# Refining a Minibinder Against an Alphaproteobacterial 5'-Methylthioadenosine Phosphorylase

The target is 5'-methylthioadenosine phosphorylase from Alphaproteobacteria; the sequence shown may be one domain of it.

Target sequence: MKRLIFALAATLTTGTAAADGFVMGAGRWTCEQVLTIAAQAEGSEFEQLAGWLMGFWSHATFQRETRFIDIVEDVGGRGIFDATMGECQRAPGDTQLYIVSRSMIENTK

The starting binder is an 80-residue helical minibinder.

Starting design: MSELERRLRRLAENLGANDEDEVVETILEYYDEFLEDPEITYQDIHETLEEFLSSQGVKSPQIQLVTAFIYNFREEARAA

Modelled complex:
């Protein structure tokens, strides 16, 4: 597929449009909802929550350097889940999960 | 060097701590205490590490990641 505007607006489009994305699934849930589901530790919503987090962080490892990948491997899926619940406890209850997860990834250098 | 120390040094390199060697050595000492007392909970570990790592300039998301790593490392070691 040909990029019709790649030469003219490349710097503008790369700096702006890629930042926000579109979030589906458990990532749109609030920290209040997430903490309630995590406390139950079972069921369809719990599995969706855990799967969403592992998928989101897995994707991040394809975009980041080897050091980030090593950290994710060292912490593991269970550790990322636990750490995320800890951050949700500190966030306002209406904060969406993807905001917490993105912040944790961005702060992991 | 132990497996714990090796993995902890990798984590410490990304914490933004004032003194990475001090962070690693101090957390290894805490770990020995956490391992000796199975009644020490995840929350206890978090409170201990948060107090120390905050004094080192480490941010909350990283404190959570280190806490989770240490807790799960201990649980895996105890299960083996």
């Amino acid at each position: 597929m040909k990029r019709l505007i790649f030469a003219l607006a490349a710097t503008l489009t790369t700096g702006t449009a890629a930042a926000d994305g579109f979030v589906m699934g458990a990532g749109r849930w609030t920290c209040e909802q997430v903490l309630t589901i995590a406390a139950q530790a079972e069921g369809s919503e719990f599995e969706q929550l855990a799967g969403w987090l592992m998928g989101f962080w897995s994707h991040a490892t394809f975009q980041r350097e080897t050091r980030f990948i090593d950290i994710v491997e060292d912490v593991g899926g269970r550790g990322i889940f636990d750490a995320t619940m800890g951050e949700c406890q500190r966030a306002p209850g209406d904060t969406q999960l993807y905001i917490v997860s993105r912040s944790m990834i961005e702060n992991t250098k | 060097m132990s497996e714990l120390e090796r993995r902890l040094r990798r984590l410490a390199e990304n914490l933004g701590a004032n003194d990475e060697d001090e962070v690693v050595e101090t957390i290894l000492e805490y770990y020995d205490e956490f391992l000796e007392d199975p009644e020490i909970t995840y929350q206890d570990i978090h409170e201990t590490l948060e107090e120390f790592l905050s004094s080192q300039g480490v941010k909350s998301p990283q404190i959570q990641l280190v806490t989770a790593f240490i807790y799960n490392f201990r649980e895996e070691a105890r299960a083996a």

Every structure here is a computed model, and every ranking comes from a model's scoring of those predicted interfaces, not from an experiment.

In the starting model, the binder's helices 1 and 4 did most of the work. On helix 1, R7 and R10 paired with the target's acidic D74, while L11 and N14 lay against target I71. On helix 3, Y42 rested on target D82 and E50 paired with target R90. S60, in a loop, hydrogen-bonded to target E87 and R90. Along helix 4, P61, Q62, Q64, L65 and A68 ran across a surface that included target N107, E87, A83, V75 and G79.

Each variant below was built from the parent, meaning the best design so far. Before reading on past each swap, try to guess how it fared.

## E13→S

Binder E13, on helix 1, sat at the interface edge, only grazing target R67. The swap replaced its negative charge with a small polar group.

The variant ranked about the same, and the parent was kept. S13 touched target R67 just as lightly, so there was probably little contact to lose.

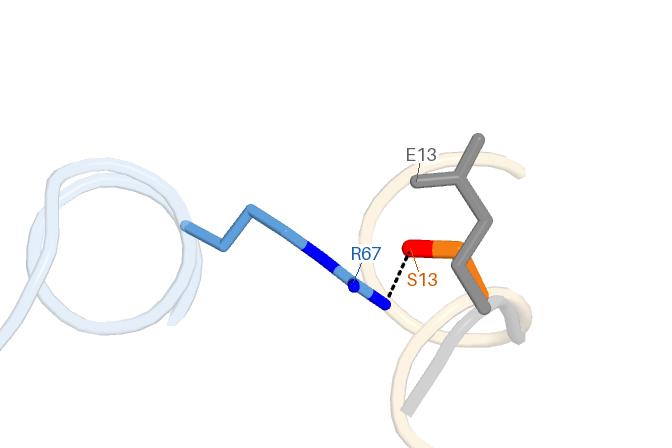
E13→S, shown beside target R67, with the old side chain in gray, the new one in orange and the target's residue in blue. In every panel, a dashed line is a polar contact in that particular model; some don't hold up in repeat predictions, and the text doesn't count them.

## E13→K + Y42→R

E13 again grazed target R67. On helix 3, the ring of binder Y42 rested against target D82.

This variant ranked far worse and was dropped. K13 stayed marginal, and R42 made only slight contact with target D82 and A83. Losing the tyrosine's broad contact may have cost more than an opposite charge near D82 could repay, though the two swaps were not separated.

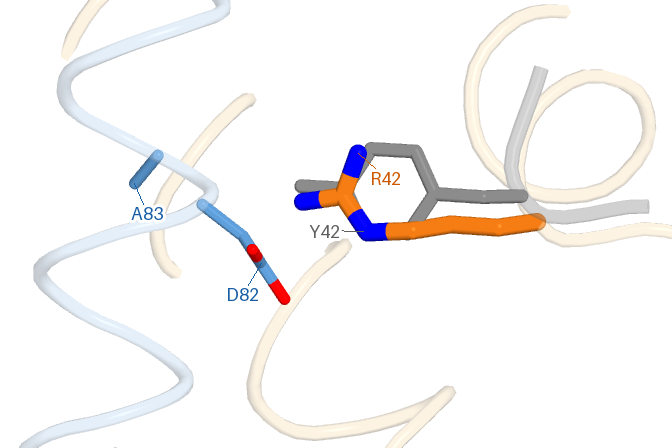
Y42→R, shown with target D82 and A83.

## L11→H + A68→E

Binder L11 lay against target I71, and A68, on helix 4, sat closely on target G79.

The pair ranked far worse, leaving the parent in place. H11 still touched target I71 and added a hydrogen bond to target D74. E68 reached target V75 and G79, but its negative charge came close to that of target D82. That repulsion is a likely part of the problem, although either swap could be to blame. Y42 also lost its contact with D82.

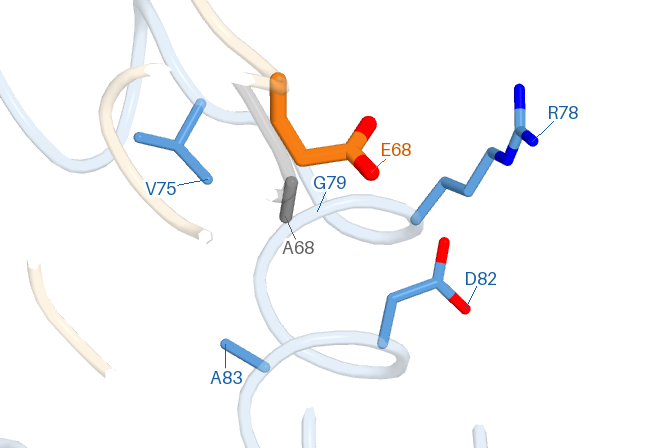
A68→E, shown with target V75, R78, G79, D82 and A83.

## Y30→F + Q62→N

Binder Y30, on helix 2, had no lasting contact with the target. Q62, on helix 4, lay against target N107 and hydrogen-bonded to its backbone.

This variant ranked better and became the new parent. N62 kept the backbone hydrogen bond but not the wider contact, and F30 remained away from the target. The contacts do not explain the gain, nor show which swap earned it.

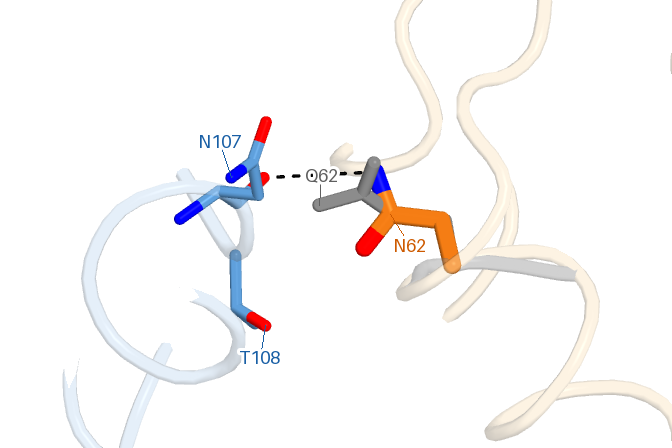
Q62→N, shown with target N107 and T108.

## Y42→V + P61→R

Y42 still covered target D82. P61, at the start of helix 4, nestled against target E87, M104 and N107.

The variant ranked far worse, so the parent stood. V42 lost touch with the target, while R61 kept its neighbors and added a hydrogen bond to target S103. Valine's smaller, nonaromatic side chain may explain part of the fall, but the swaps came together. Binder S60 also lost its hydrogen bond to target E87.

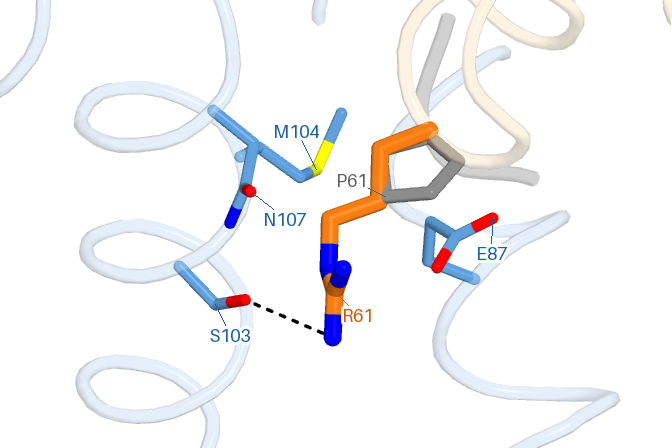
P61→R, shown with target E87, S103, M104 and N107.

## R10→W

In this parent, binder R10 formed salt bridges with target D70 and D74. Tryptophan offered a large aromatic surface instead of a positive charge.

Alone, the swap ranked far worse and was not carried forward. W10 lay against target R67 and D70 but could form no salt bridge. Losing a positive charge among acidic residues is the likely reason.

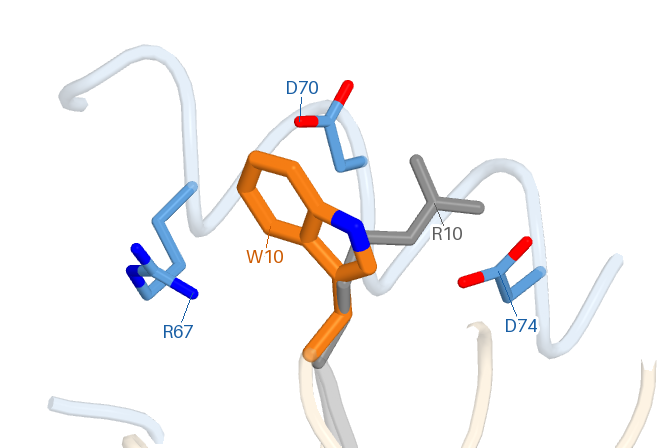
R10→W, shown with target R67, D70 and D74.

## P61→N

P61 was in contact with target E87, M104 and N107. Asparagine brought a polar side chain to the same spot.

The result was about the same, and the parent remained. N61 gained hydrogen bonds to the backbone of target M104 and to target T108, but lost contact with target E87. Elsewhere, R7 lost its salt bridge with target D74. These gains and losses may roughly have canceled out.

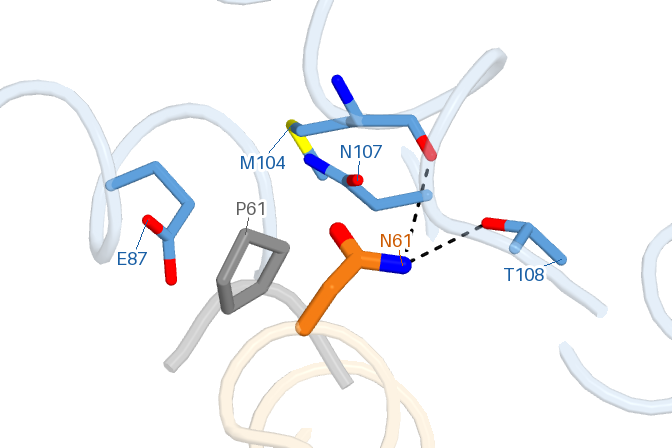
P61→N, shown with target E87, M104, N107 and T108.

## R10→K + L65→F

R10 bridged target D70 and D74. L65, in the middle of helix 4, touched target V75 and A83.

Together the swaps ranked worse, and neither was kept. F65 spread over target W57, I71, V75, A83, M104 and T108. K10, however, paired only with target D74, and R7 lost its contacts there. Weaker charge pairing may have outweighed the larger aromatic contact, though the pair leaves this uncertain.

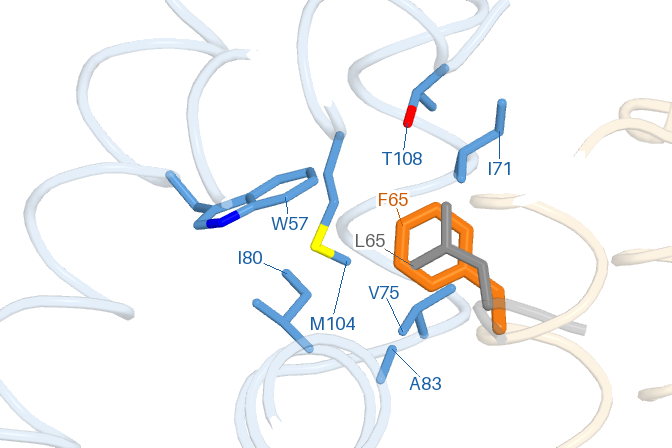
L65→F, shown with target W57, I71, V75, I80, A83, M104 and T108.

## Q64→R + L65→Y

Binder Q64 sat against target A83, G86 and E87, with hydrogen bonds to E87 and the backbone of G86. L65 touched target V75 and A83.

This variant also ranked worse than the parent, which was retained. Y65 gained wide contact and a hydrogen bond to target T108. R64 formed a salt bridge with target E87 but came close to the like-charged target R90. That repulsion may have hurt, although the swaps were not tested apart.

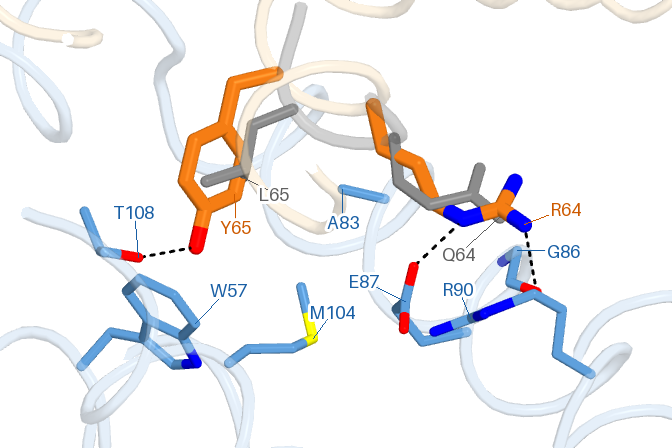
L65→Y and Q64→R, shown with target W57, A83, G86, E87, R90, M104 and T108.

## F34→Y

Binder F34, on helix 2, did not touch the target. The swap added a hydroxyl to its ring.

The variant ranked worse and was set aside. Y34 made no target contact either. Nearby, L65 lost target A83 while A68 gained it, which is too little to explain the result.

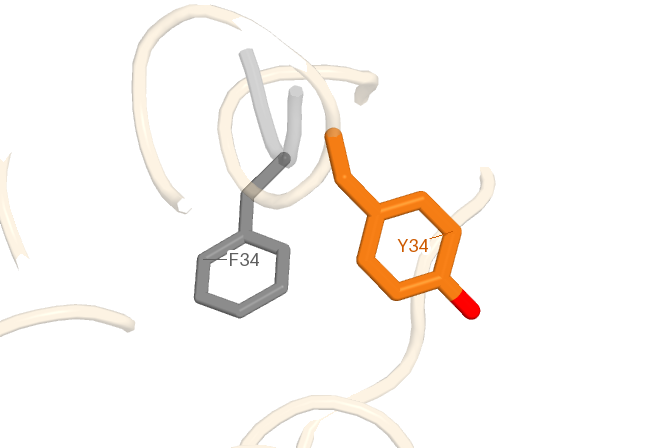
F34→Y, with the old binder laid onto the new pose; no target residue is close enough to be drawn.

## E13→K + L65→Y

In this parent, E13 was modelled in a salt bridge with target R67. L65 still touched target V75 and A83.

The pair ranked better and became the new parent. K13 made no lasting contact, but Y65 reached target W57, I71, V75, A83 and T108, with a hydrogen bond to T108. The larger, partly polar aromatic side chain probably made up for the lost salt bridge, though the pair does not prove which swap helped.

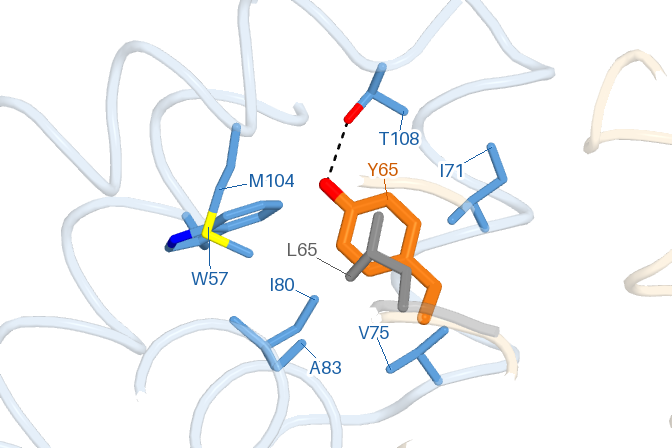
L65→Y, shown with target W57, I71, V75, I80, A83, M104 and T108.

## Y65→L + Y71→E

Y65 now covered the broad patch just described. Binder Y71, farther along helix 4, only skimmed target D82.

The variant ranked worse, and the parent held. L65 kept just target V75 and T108, while E71 lost its slight contact. A new salt bridge joined binder E75 to target R78, but N72 lost its hydrogen bond to target D82. The shrunken contact at position 65 is a plausible cause, not an isolated one.

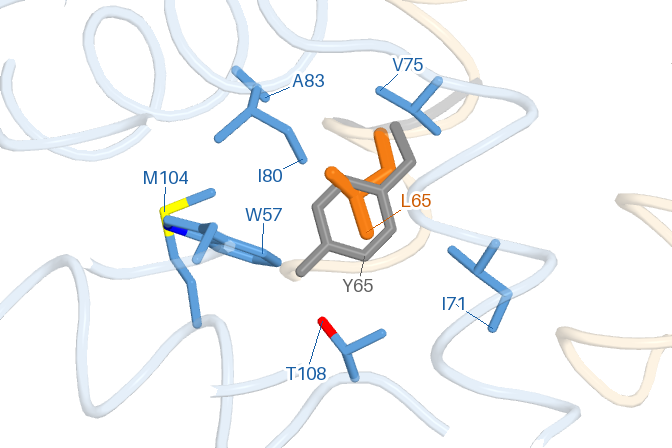
Y65→L, shown with target W57, I71, V75, I80, A83, M104 and T108.

## A68→D + N72→F

A68 sat closely on target G79. One turn along helix 4, N72 hydrogen-bonded to target D82.

The variant ranked far worse and went no further. The model gave no trustworthy placement, so its new contacts cannot be read. A negative charge at position 68 may have been repelled by nearby target D82, but the N72 swap could also have contributed.

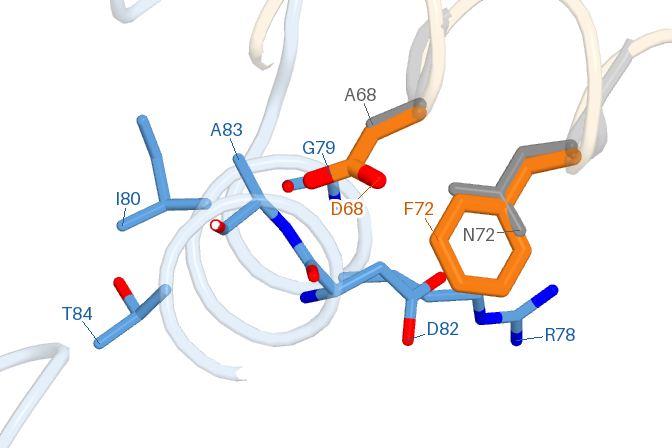
A68→D and N72→F, with the variant laid onto the earlier design's pose, near target R78, G79, I80, D82, A83 and T84.

## V58→I

Binder V58 sat in a loop, away from the target. Isoleucine made the side chain slightly larger.

This single swap ranked better and became the new parent. I58 still touched nothing on the target. Elsewhere, R7 regained its salt bridge with target D74, L15 met target I71, and P61 met target E87. The contacts do not show how the swap brought this about.

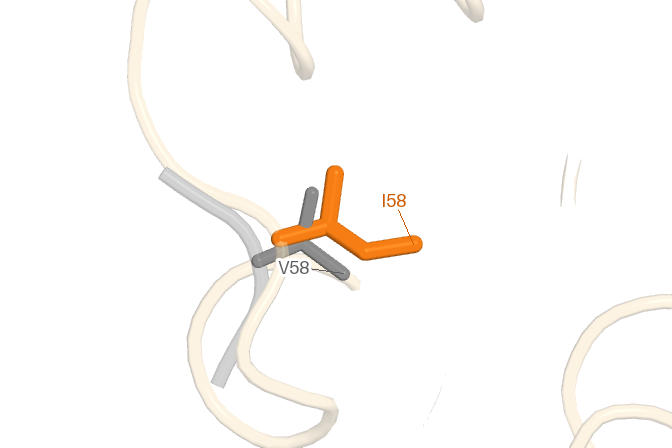
V58→I; no target residue is close enough to be drawn.

## R10→H + F69→E

R10 now paired with target E73 and D74 and lay against D70. Binder F69, on helix 4, only brushed target D74.

The pair ranked worse, and the parent was unchanged. H10 kept contact and a hydrogen bond with target D74, but no salt bridge; E69 remained marginal. R7 also lost its salt bridge with D74. Both swaps made the binder less positive near target acids, a likely drawback.

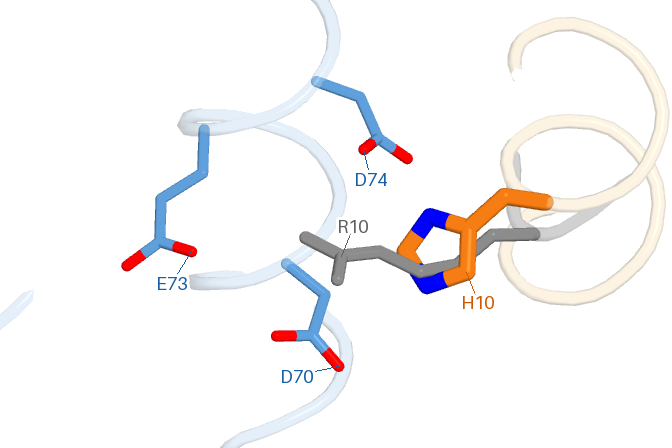
R10→H, shown with target D70, E73 and D74.

## L11→R

L11 lay against target I71. Arginine was longer and positively charged, with target D74 nearby.

On its own, this swap ranked far worse and was rejected. R11 did form a salt bridge with target D74, yet it gave up I71, as did binder N14. Losing greasy contact probably cost more than the new charge pair returned.

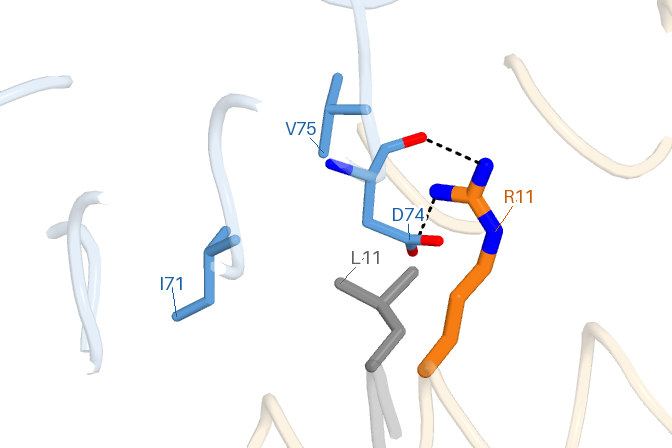
L11→R, shown with target I71, D74 and V75.

## L15→E

One turn along from L11, binder L15 also rested against target I71. Glutamate replaced its greasy side chain with a negative charge.

The variant ranked far worse, and the parent stayed. The whole pose shifted: E15 touched nothing on the target, L11 lost I71, and R7 lost target D74. Putting a charge where a greasy side chain had met I71 was probably unfavorable.

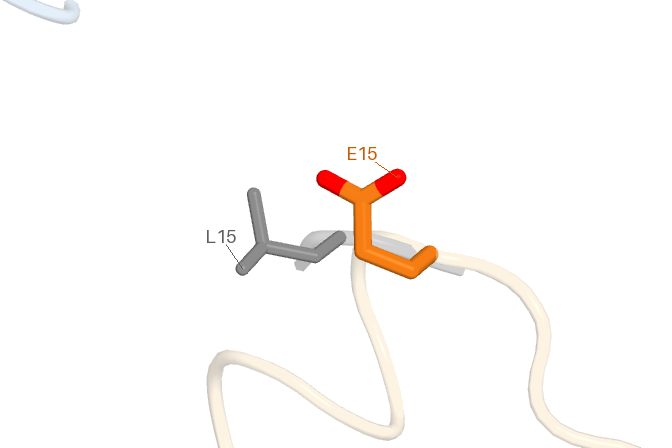
L15→E, with the old binder laid onto the new pose; no target residue is close enough to be drawn.

## L11→I + Y65→L

L11 met target I71. Y65 covered target W57, I71, V75, A83, M104 and T108, with hydrogen bonds to T108 and the backbone of M104.

This combination ranked worse and was not adopted. I11 touched target D74 instead of I71, and L65 kept only target V75 and T108. Reduced nonpolar contact may explain the drop, but the swaps cannot be judged separately.

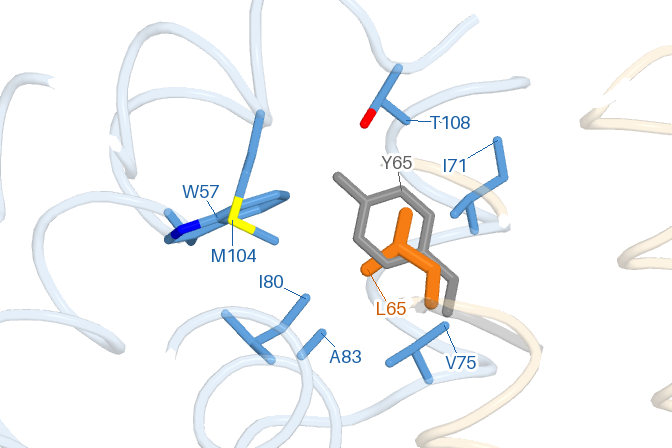
Y65→L, shown with target W57, I71, V75, I80, A83, M104 and T108.

## Q64→N + Y65→F

Q64 lay along target A83, G86 and E87 and hydrogen-bonded to E87. Y65 kept its broad contact and two hydrogen bonds.

The variant ranked worse, leaving the parent in place. N64 kept the hydrogen bond but lost its wider contact with target E87. F65 covered much the same surface but, without a hydroxyl, lost both hydrogen bonds. That loss may matter, although the shorter N64 could share the blame.

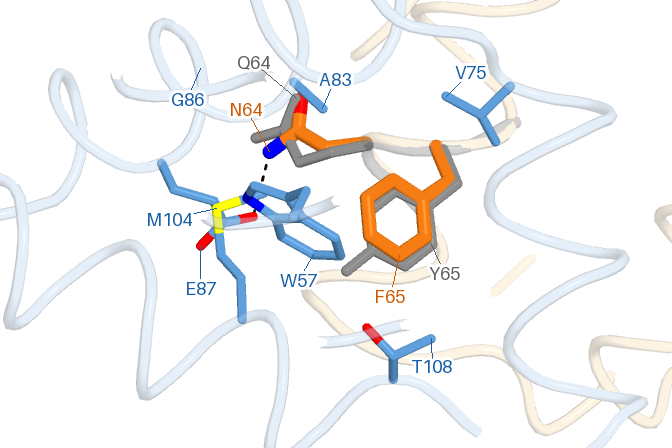
Y65→F and Q64→N, shown with target W57, V75, A83, G86, E87, M104 and T108.

## The best design

The V58→I variant finished as the overall best, ranking far better than the starting design, with a confidently predicted interface. It carried E13→K, Y30→F, V58→I, Q62→N and L65→Y.

Final design: MSELERRLRRLAKNLGANDEDEVVETILEFYDEFLEDPEITYQDIHETLEEFLSSQGIKSPNIQYVTAFIYNFREEARAA

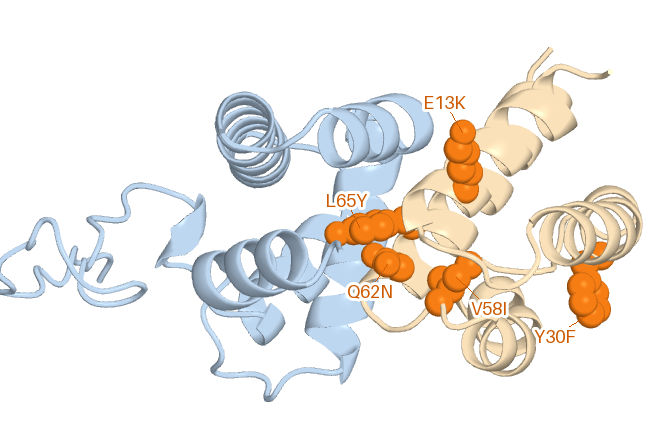
The whole final complex, with the target in pale blue, the binder in pale orange and the side chains that differ from the start as orange spheres.

## What this target wants from a binder

The predictions favor a positive charge facing the target's acidic D70, E73 and D74. Arginine at binder position 10 is the best supported choice: tryptophan alone was expected to hurt badly, and lysine and histidine appeared only in weaker pairs. R7 often joined this cluster but was never swapped.

Beside it, target I71 favors greasy side chains. Leucine is preferred at positions 11 and 15, where single swaps to charged residues ranked far worse, even when R11 gained a salt bridge.

At position 65, a large aromatic side chain that can also hydrogen-bond looks best. Tyrosine suits the patch around target W57, V75, A83, M104 and T108, but every test there came with another swap. Y42 similarly seems worth keeping against target D82, with the same caution.

Keep position 68 small and uncharged: both acidic swaps beside target D82 fell in far worse pairs. Glutamine at position 64 is a sensible choice near target E87 and R90, though its alternatives were also tested only in pairs. Position 61 tolerated asparagine, and position 13 tolerated serine.

Finally, residues away from the target still matter. V58→I was expected to help and F34→Y to hurt, without direct contact in either case. Avoid trading greasy contact for charge, adding negative charge near target acids, or assuming that one new bond repays what a swap removes.